The surface covered by this binder was a largely nonpolar stretch of helices, bordered by strands and loops, on a cyclic nucleotide-binding domain-containing protein from Alkalispirochaeta. The binder was an 89-residue helical minibinder.

Target sequence: MRNLAVARNGRVYFFARGGSVTDNPLFERYGKTVEDGTVLFREDEPGETMYIIQSGAVRIVKTINGRDHVLARLEKGDFFGEMAIVSRTARTATAVAEGTTEILSFDRAGFEGMIAKNTKIAMRVIDTLCRRLQRANQQMQDLAEQSPGTPGKGE

Starting binder sequence: DDDEVKSLVKSYKKRIKRLKKAIMYVVDIVLDNDDDDDDDDDDDDKVDKAIKLAKKVVDDDDDEEEAEKMFKKYKDSPEVQILMAKVFI

The predicted pose of the binder on its target:
């Protein structure tokens, strides 16, 4: 029986093939259910794990100039925290569960093994990281082309 | 001050370099993966496309001069700090 993560509609799903429809052996080994408001990690912590959301949602928050800013709301099929594994960097933001949330938690070896055995997950990670890089370049170009005296209105 | 702008530019370039390394780290795992040799041809096409995109995106240079201009203009702006944080979550 082959237990594969299947990427559908640009999201990662875990689905047991050739057996019971509801089995998810990755959740049995790596899964955790957390309640609304659970802080998965805080900004500036050292990090050794990344996460994939199986249900529920996660809010990514950063404190800038004493104010909290929501950078993203992540949902089923999204992953986060991977830069702590692949770049050995401290957490750049705080991750907070919204509602009851099921996640998979992987350390470096678990992440590498998952990527090595699940080409669709690997392609999703590559695509996501490449889009982040392209977005960073585009955003910098956009800012460099703006006049300094042009304020941002409620766009 | 100039030292703060230079520090921000250095941090930006370091983050970009880390992201490029992260992309190639995952690509290298995919290329070394023995288990995918048994998959159908559709997966091979998608892997090839993803690797080509990754190499192209990694080979694109960031513009250090543009980064310096941006940080000189906006170094204290929350918008720049938010953008930097969003890119490197």
């Amino acid at each position: 029986m082959r237990n594969l993560a299947v990427a559908r509609n640009g999201r990662v799903y875990f689905f047991a093939r050739g057996g019971s429809v509801t089995d998810n052996p990755l959740f049995e080994r790596y899964g955790k259910t957390v309640e609304d408001g659970t802080v998965l990690f805080r900004e500036d912590e050292p990090g050794e794990t990344m996460y994939i959301i199986q249900s529920g949602a996660v809010r990514i928050v950063k404190t800038i100039n004493g104010r909290d800013h929501v950078l993203a709301r992540l949902e089923k099929g999204d992953f986060f925290g991977e830069m702590a594994i692949v770049s050995r960097t401290a957490r750049t933001a705080t991750a907070v569960a919204e509602g009851t949330t099921e996640i998979l938690s992987f350390d470096r070896a678990g992440f590498e093994g998952m990527i090595a055995k699940n080409t669709k997950i690997a392609m999703r990670v590559i695509d996501t990281l490449c889009r982040r890089l392209q977005r960073a370049n585009q955003q910098m170009q956009d800012l460099a082309e703006q006049s300094p005296g042009t304020p941002g209105k409620g766009e | 001050d100039d030292d703060e702008v230079k520090s921000l530019v250095k941090s930006y370039k370091k983050r970009i370099k880390r992201l490029k390394k992260a992309i190639m780290y995952v690509v290298d795992i995919v290329l070394d993966n023995d288990d995918d040799d048994d998959d159908d041809d559709d997966d091979d096409d998608k892997v090839d496309k993803a690797i080509k995109l990754a190499k192209k995106v990694v080979d694109d240079d960031d513009d250090e001069e543009e980064a310096e201009k941006m940080f000189k203009k906006y170094k204290d702006s929350p918008e720049v700090q938010i953008l930097m944080a969003k890119v490197f979550i």

All structures, and all judgments of whether binding rose, fell or held steady, came from computation rather than experiment. Each mutant was made from the best design so far, called the baseline, and compared with it. Mutations were always in the binder.

The first mutant combined Y12A and Y74F. Y12, in helix 1, had rested against target M140, and Y74, in helix 3, against target L143 and P148. The predicted effect on binding was negative. A12 still reached M140, but F74 made no lasting contact, and the binder shifted, loosening its hold on target K62, I64 and L129. Either the smaller side chain at 12 or the missing hydroxyl at 74 could have been responsible.

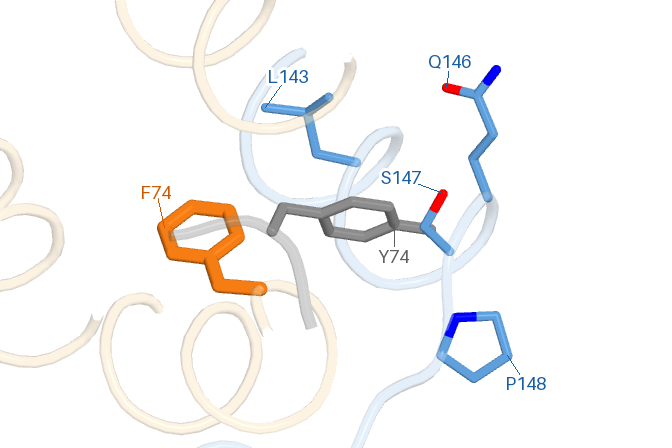
Y74F beside target L143, Q146, S147 and P148, with the old side chain in gray, the new one in orange and target residues in blue. Only one of the repeated predictions is pictured each time, with dashes for its possible hydrogen bonds; the text follows the consensus of the predictions, so the two can differ.

L83I altered a helix 4 leucine that lay against target Q139 and L143. According to the model, it likely diminished binding. I83 touched target A136, Q139 and M140 but not L143, and helix 1 lost contacts with target R132 and F111. Isoleucine branches closer to the backbone than leucine, and that shape may have fitted less well.

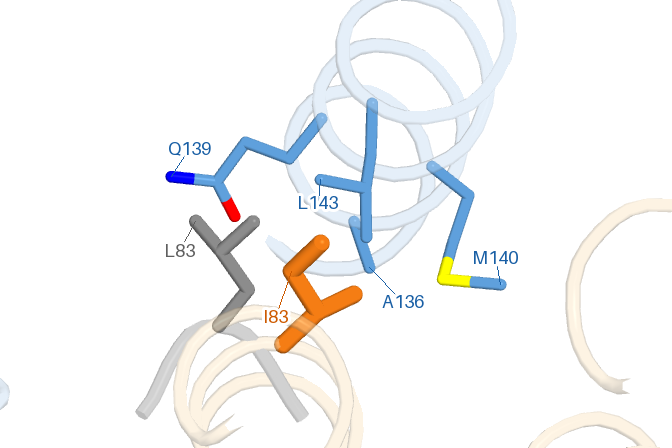
L83I with target A136, Q139, M140 and L143.

I23N replaced a helix 1 isoleucine nestled among target L129, C130 and L133. This variant was predicted to bind far less tightly than the baseline, and it could not be placed reliably on the target. Burying an amide among nonpolar groups costs hydrogen bonds to water, which probably explained the loss.

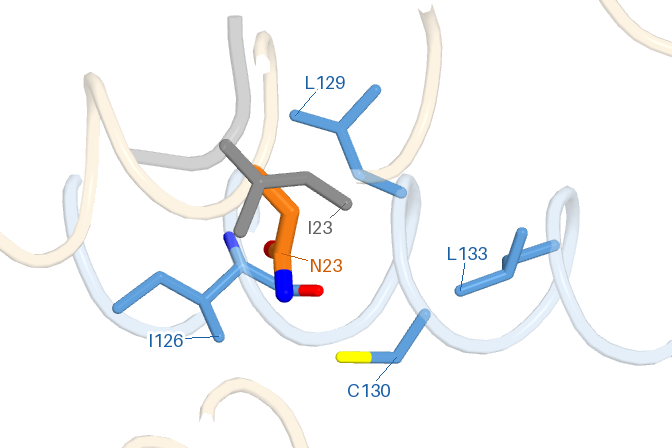
I23N with target I126, L129, C130 and L133.

Farther along helix 1, I29Y changed a residue touching target E112, I115 and A116. Its computed effect on binding was negative. Y29 kept the same partners, so the contacts offered no explanation.

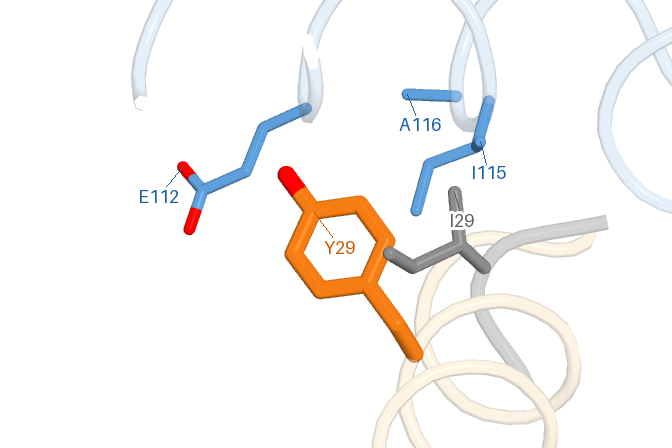
I29Y with target E112, I115 and A116.

D1S and V87L were made together. D1, at the amino terminus, had no steady partner, while V87, in helix 4, sat against target A136. The model indicated that the pair likely enhanced binding, and this mutant became the baseline. S1 remained uninvolved and L87 still met A136. Leucine's longer reach and greater helix propensity may have helped, although neither mutation was tested alone.

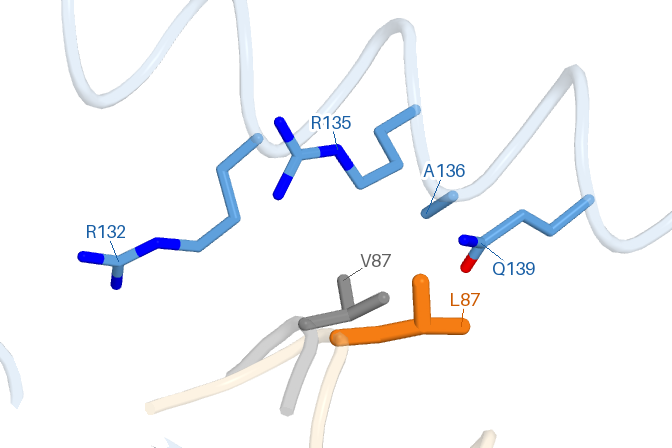
V87L with target R132, R135, A136 and Q139.

D43E and A54Q both fell in helix 2, where D43 grazed target K120 and A54 grazed target I126 and C130. The variant was expected to bind far less tightly than the baseline, and no dependable complex emerged. Glutamine may have been too large for the space beside I126 and C130, but a contribution from D43E could not be excluded.

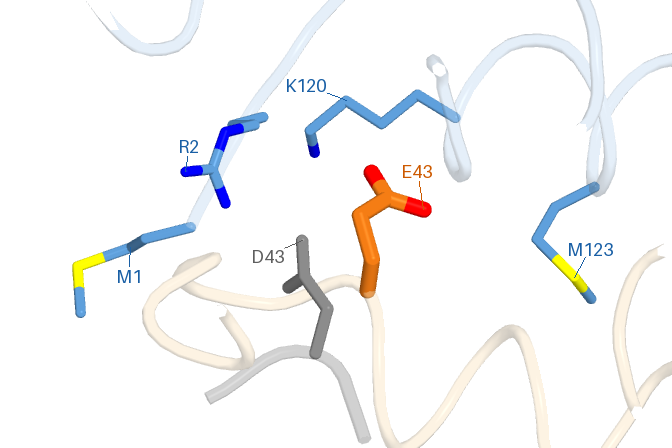
D43E, overlaid on the earlier design's pose, with target M1, R2, K120 and M123.

Another mutant paired I23V with I29M. I23 had contacted target L129 and C130, and I29 target E112, I115 and A116. The modelled effect on binding was negative. V23 kept its partners, but M29 no longer reached A116, and binder V26 lost target I115. A smaller side chain at 23, a more flexible one at 29, or both may have loosened the packing of helix 1.

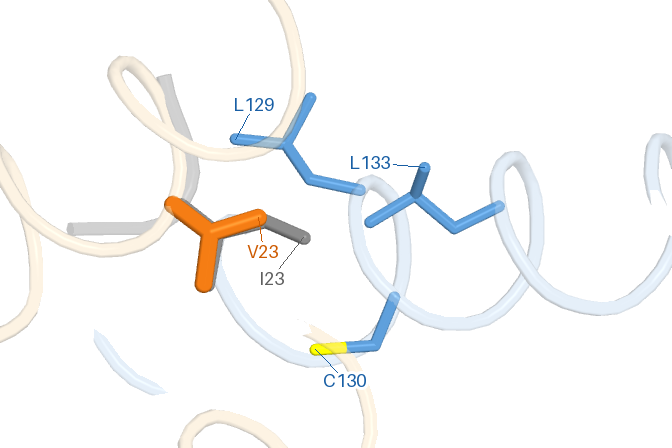
I23V with target L129, C130 and L133.

L87E put a carboxylate in place of the leucine against target A136. By the model's account, it likely diminished binding greatly. E87 found no stable partner and the binder shifted. Binder K73 lost its hydrogen bond to the backbone of target A144, and binder R15 came near the like charge of target R132. The small nonpolar face of A136 presumably could not compensate for burying a charge.

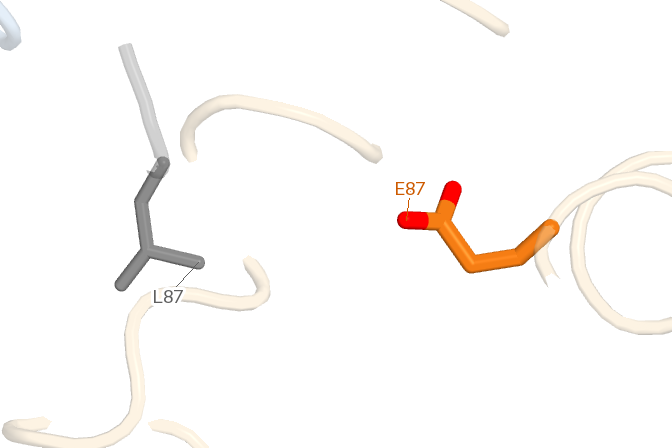
L87E, with the old binder overlaid on the new pose and no target residue near enough to draw.

E66F and I89K came next. E66, in helix 3, had touched target A144, and the terminal I89 had touched I60 on a target strand. This variant was predicted to bind less tightly than the baseline. The binder adopted a different pose in which neither new residue held a contact. Exchanging a nonpolar partner of I60 for a charged one was a plausible cause, though inseparable from E66F.

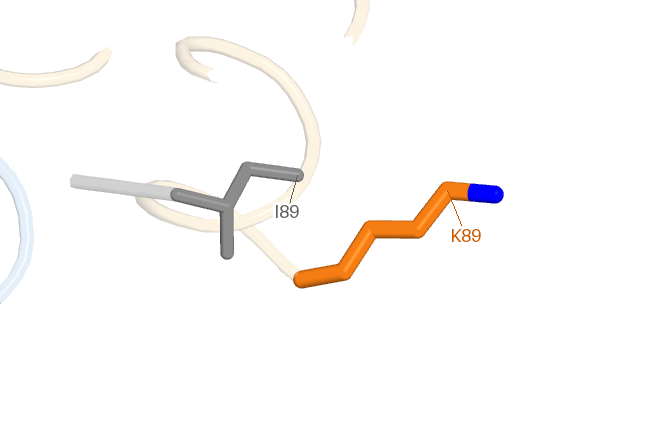
I89K, with the old binder superposed on the new pose and no target residue close enough to show.

I82N changed a helix 4 residue lying against I64 and H69 on the target's strands. The computed effect on binding was negative. N82 engaged neither, and the binder docked differently, suggesting that this nonpolar contact had helped to hold helix 4 in place.

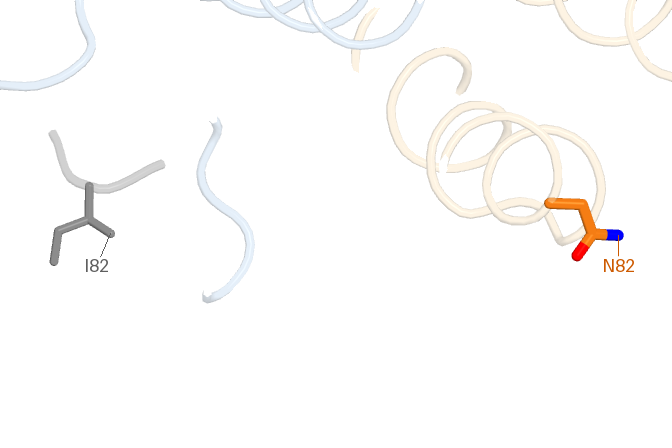
I82N, with the old binder laid over the new pose and no target residue within drawing range.

L87N exchanged the leucine on target A136 for an uncharged amide. The model suggested that it likely weakened binding. N87 had no lasting contact, and the binder shifted, gaining contacts through its L8 but losing others with target T89, M123 and L129. Together with L87E, this implied that the site favored a nonpolar side chain, and that charge was not the only difficulty.

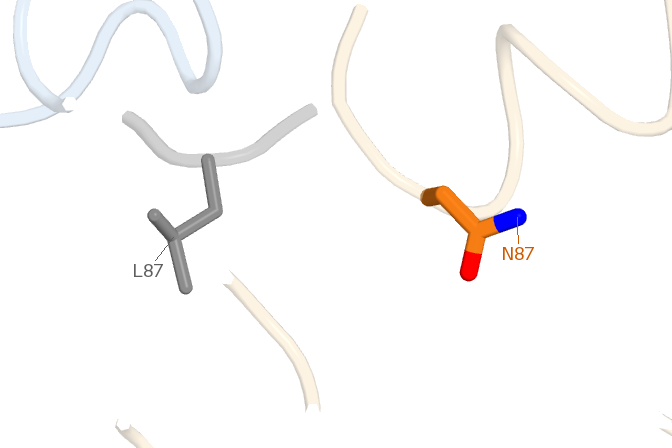
L87N, with the old binder overlaid on the new pose and no target residue near enough to appear.

D62N and K86S were then combined. D62, in a loop, only brushed target N137, whereas K86, in helix 4, leaned on target L71. The variant was expected to bind about as tightly as the baseline, and it was not carried forward. N62 still brushed N137, S86 made only glancing contact with target L71 and R132, and binder V30 picked up target M123. The lysine's contact was perhaps minor, or its loss was offset.

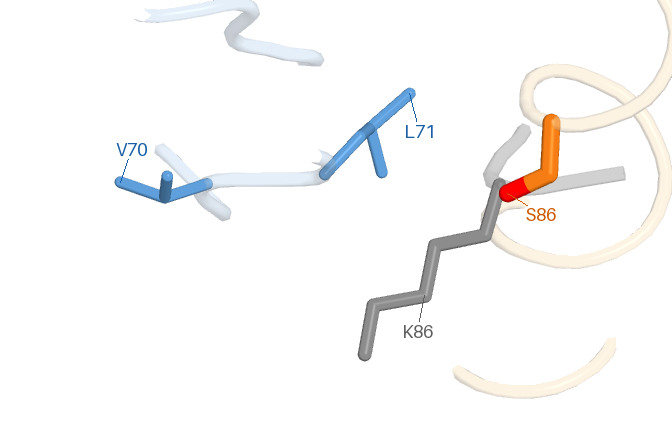
K86S with target V70 and L71.

Y12F removed the hydroxyl from the ring resting on target M140. The predicted effect on binding was positive, and this mutant became the baseline. F12 kept the same partner, so the contacts alone did not account for the gain. Aromatic rings pair well with methionine, and phenylalanine may have preserved that pairing without the cost of partly burying a polar group.

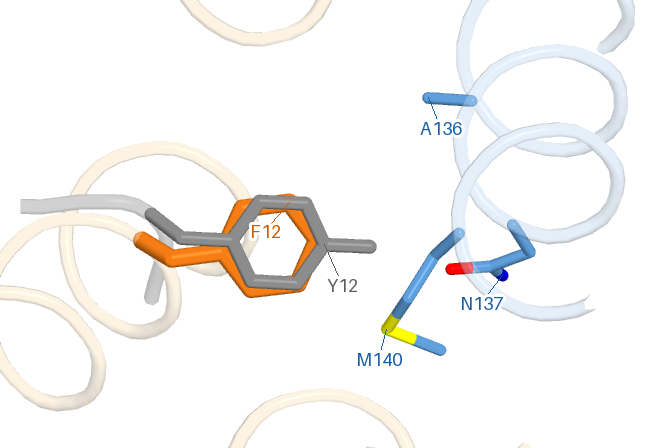
Y12F with target A136, N137 and M140.

One helical turn away, I16L altered a residue in contact with target L133. According to the model, it likely had no appreciable effect on binding, and isoleucine was retained. L16 only skimmed target L133 and N137, which suggested that close packing here was not critical.

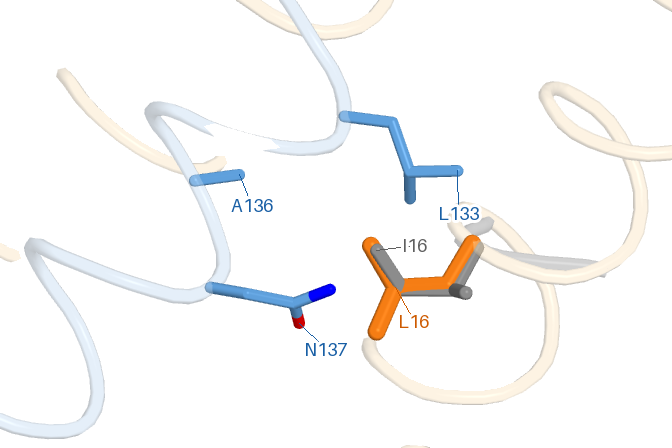
I16L with target L133, A136 and N137.

I23Y and V27Y placed aromatic rings on successive turns of helix 1. I23 had met target L129 and C130, and V27 target I126. The variant was computed to bind far less tightly than the baseline, and its position on the target was uncertain. One or both rings were probably too bulky to fit between the closely apposed helices.

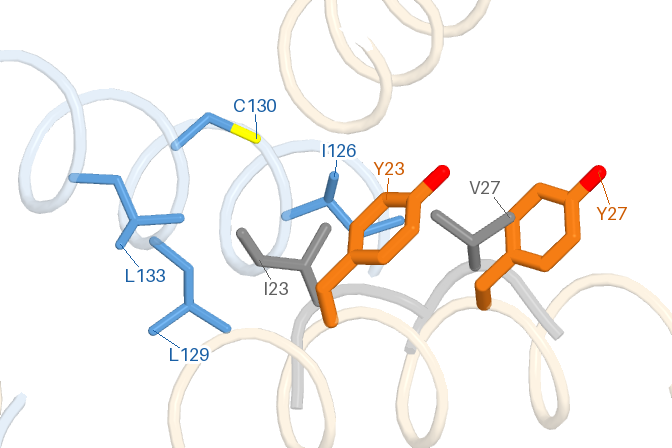
I23Y and V27Y with target I126, L129, C130 and L133.

Y74S was paired with D76L. In the baseline, Y74 lay against target L143, Q146 and P148 and hydrogen-bonded to the backbone of Q146 and S147, while the loop residue D76 grazed target N65. The modelled effect on binding was strongly negative. S74 scarcely reached P148, L76 had no steady partner, and binder E66 lost target M140 and A144. Serine was probably too short to supply tyrosine's packing and hydrogen bonds, though D76L may have added to the loss.

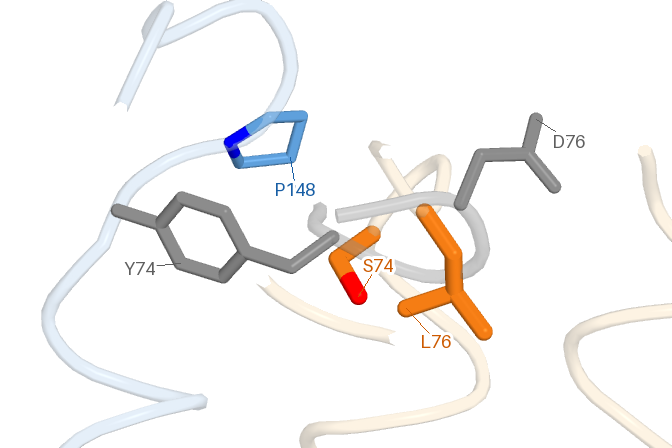
Y74S and D76L, with the old binder overlaid on the new pose and target P148 shown.

The best design overall therefore carried D1S, Y12F and V87L. It was predicted to bind far better than the starting binder, with a confidently modelled interface.

Final binder sequence: SDDEVKSLVKSFKKRIKRLKKAIMYVVDIVLDNDDDDDDDDDDDDKVDKAIKLAKKVVDDDDDEEEAEKMFKKYKDSPEVQILMAKLFI

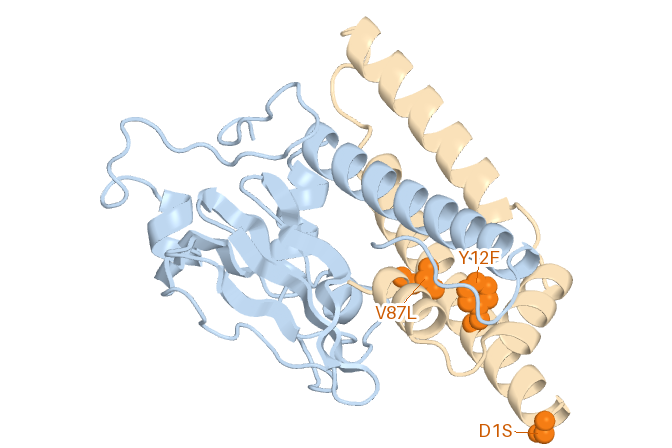
The final complex, with the target in pale blue, the binder in pale orange and side chains that differed from the start as orange spheres.

The predictions favored a binder that laid closely fitting nonpolar side chains along the target's helices. In helix 1, this meant phenylalanine at 12 against target M140, isoleucine at 23 against target L129 and C130, valine at 27 against target I126, and isoleucine at 29 against target I115 and A116, while position 16 accepted isoleucine or leucine. In helix 4, it meant isoleucine at 82 on the target's strands, leucine at 83 by target Q139 and M140, and leucine at 87 on target A136. The terminal I89 covered target I60, and in helix 3, K73 and Y74 hydrogen-bonded to the target backbone between A144 and S147.

The clearest things to avoid were polar side chains at binder positions 23, 82 and 87, isoleucine at 83 and tyrosine at 29. On the weaker evidence of paired mutations, the predictions also argued against added bulk at 23, 27 and 54, a charge at 89, and giving up the tyrosine at 74.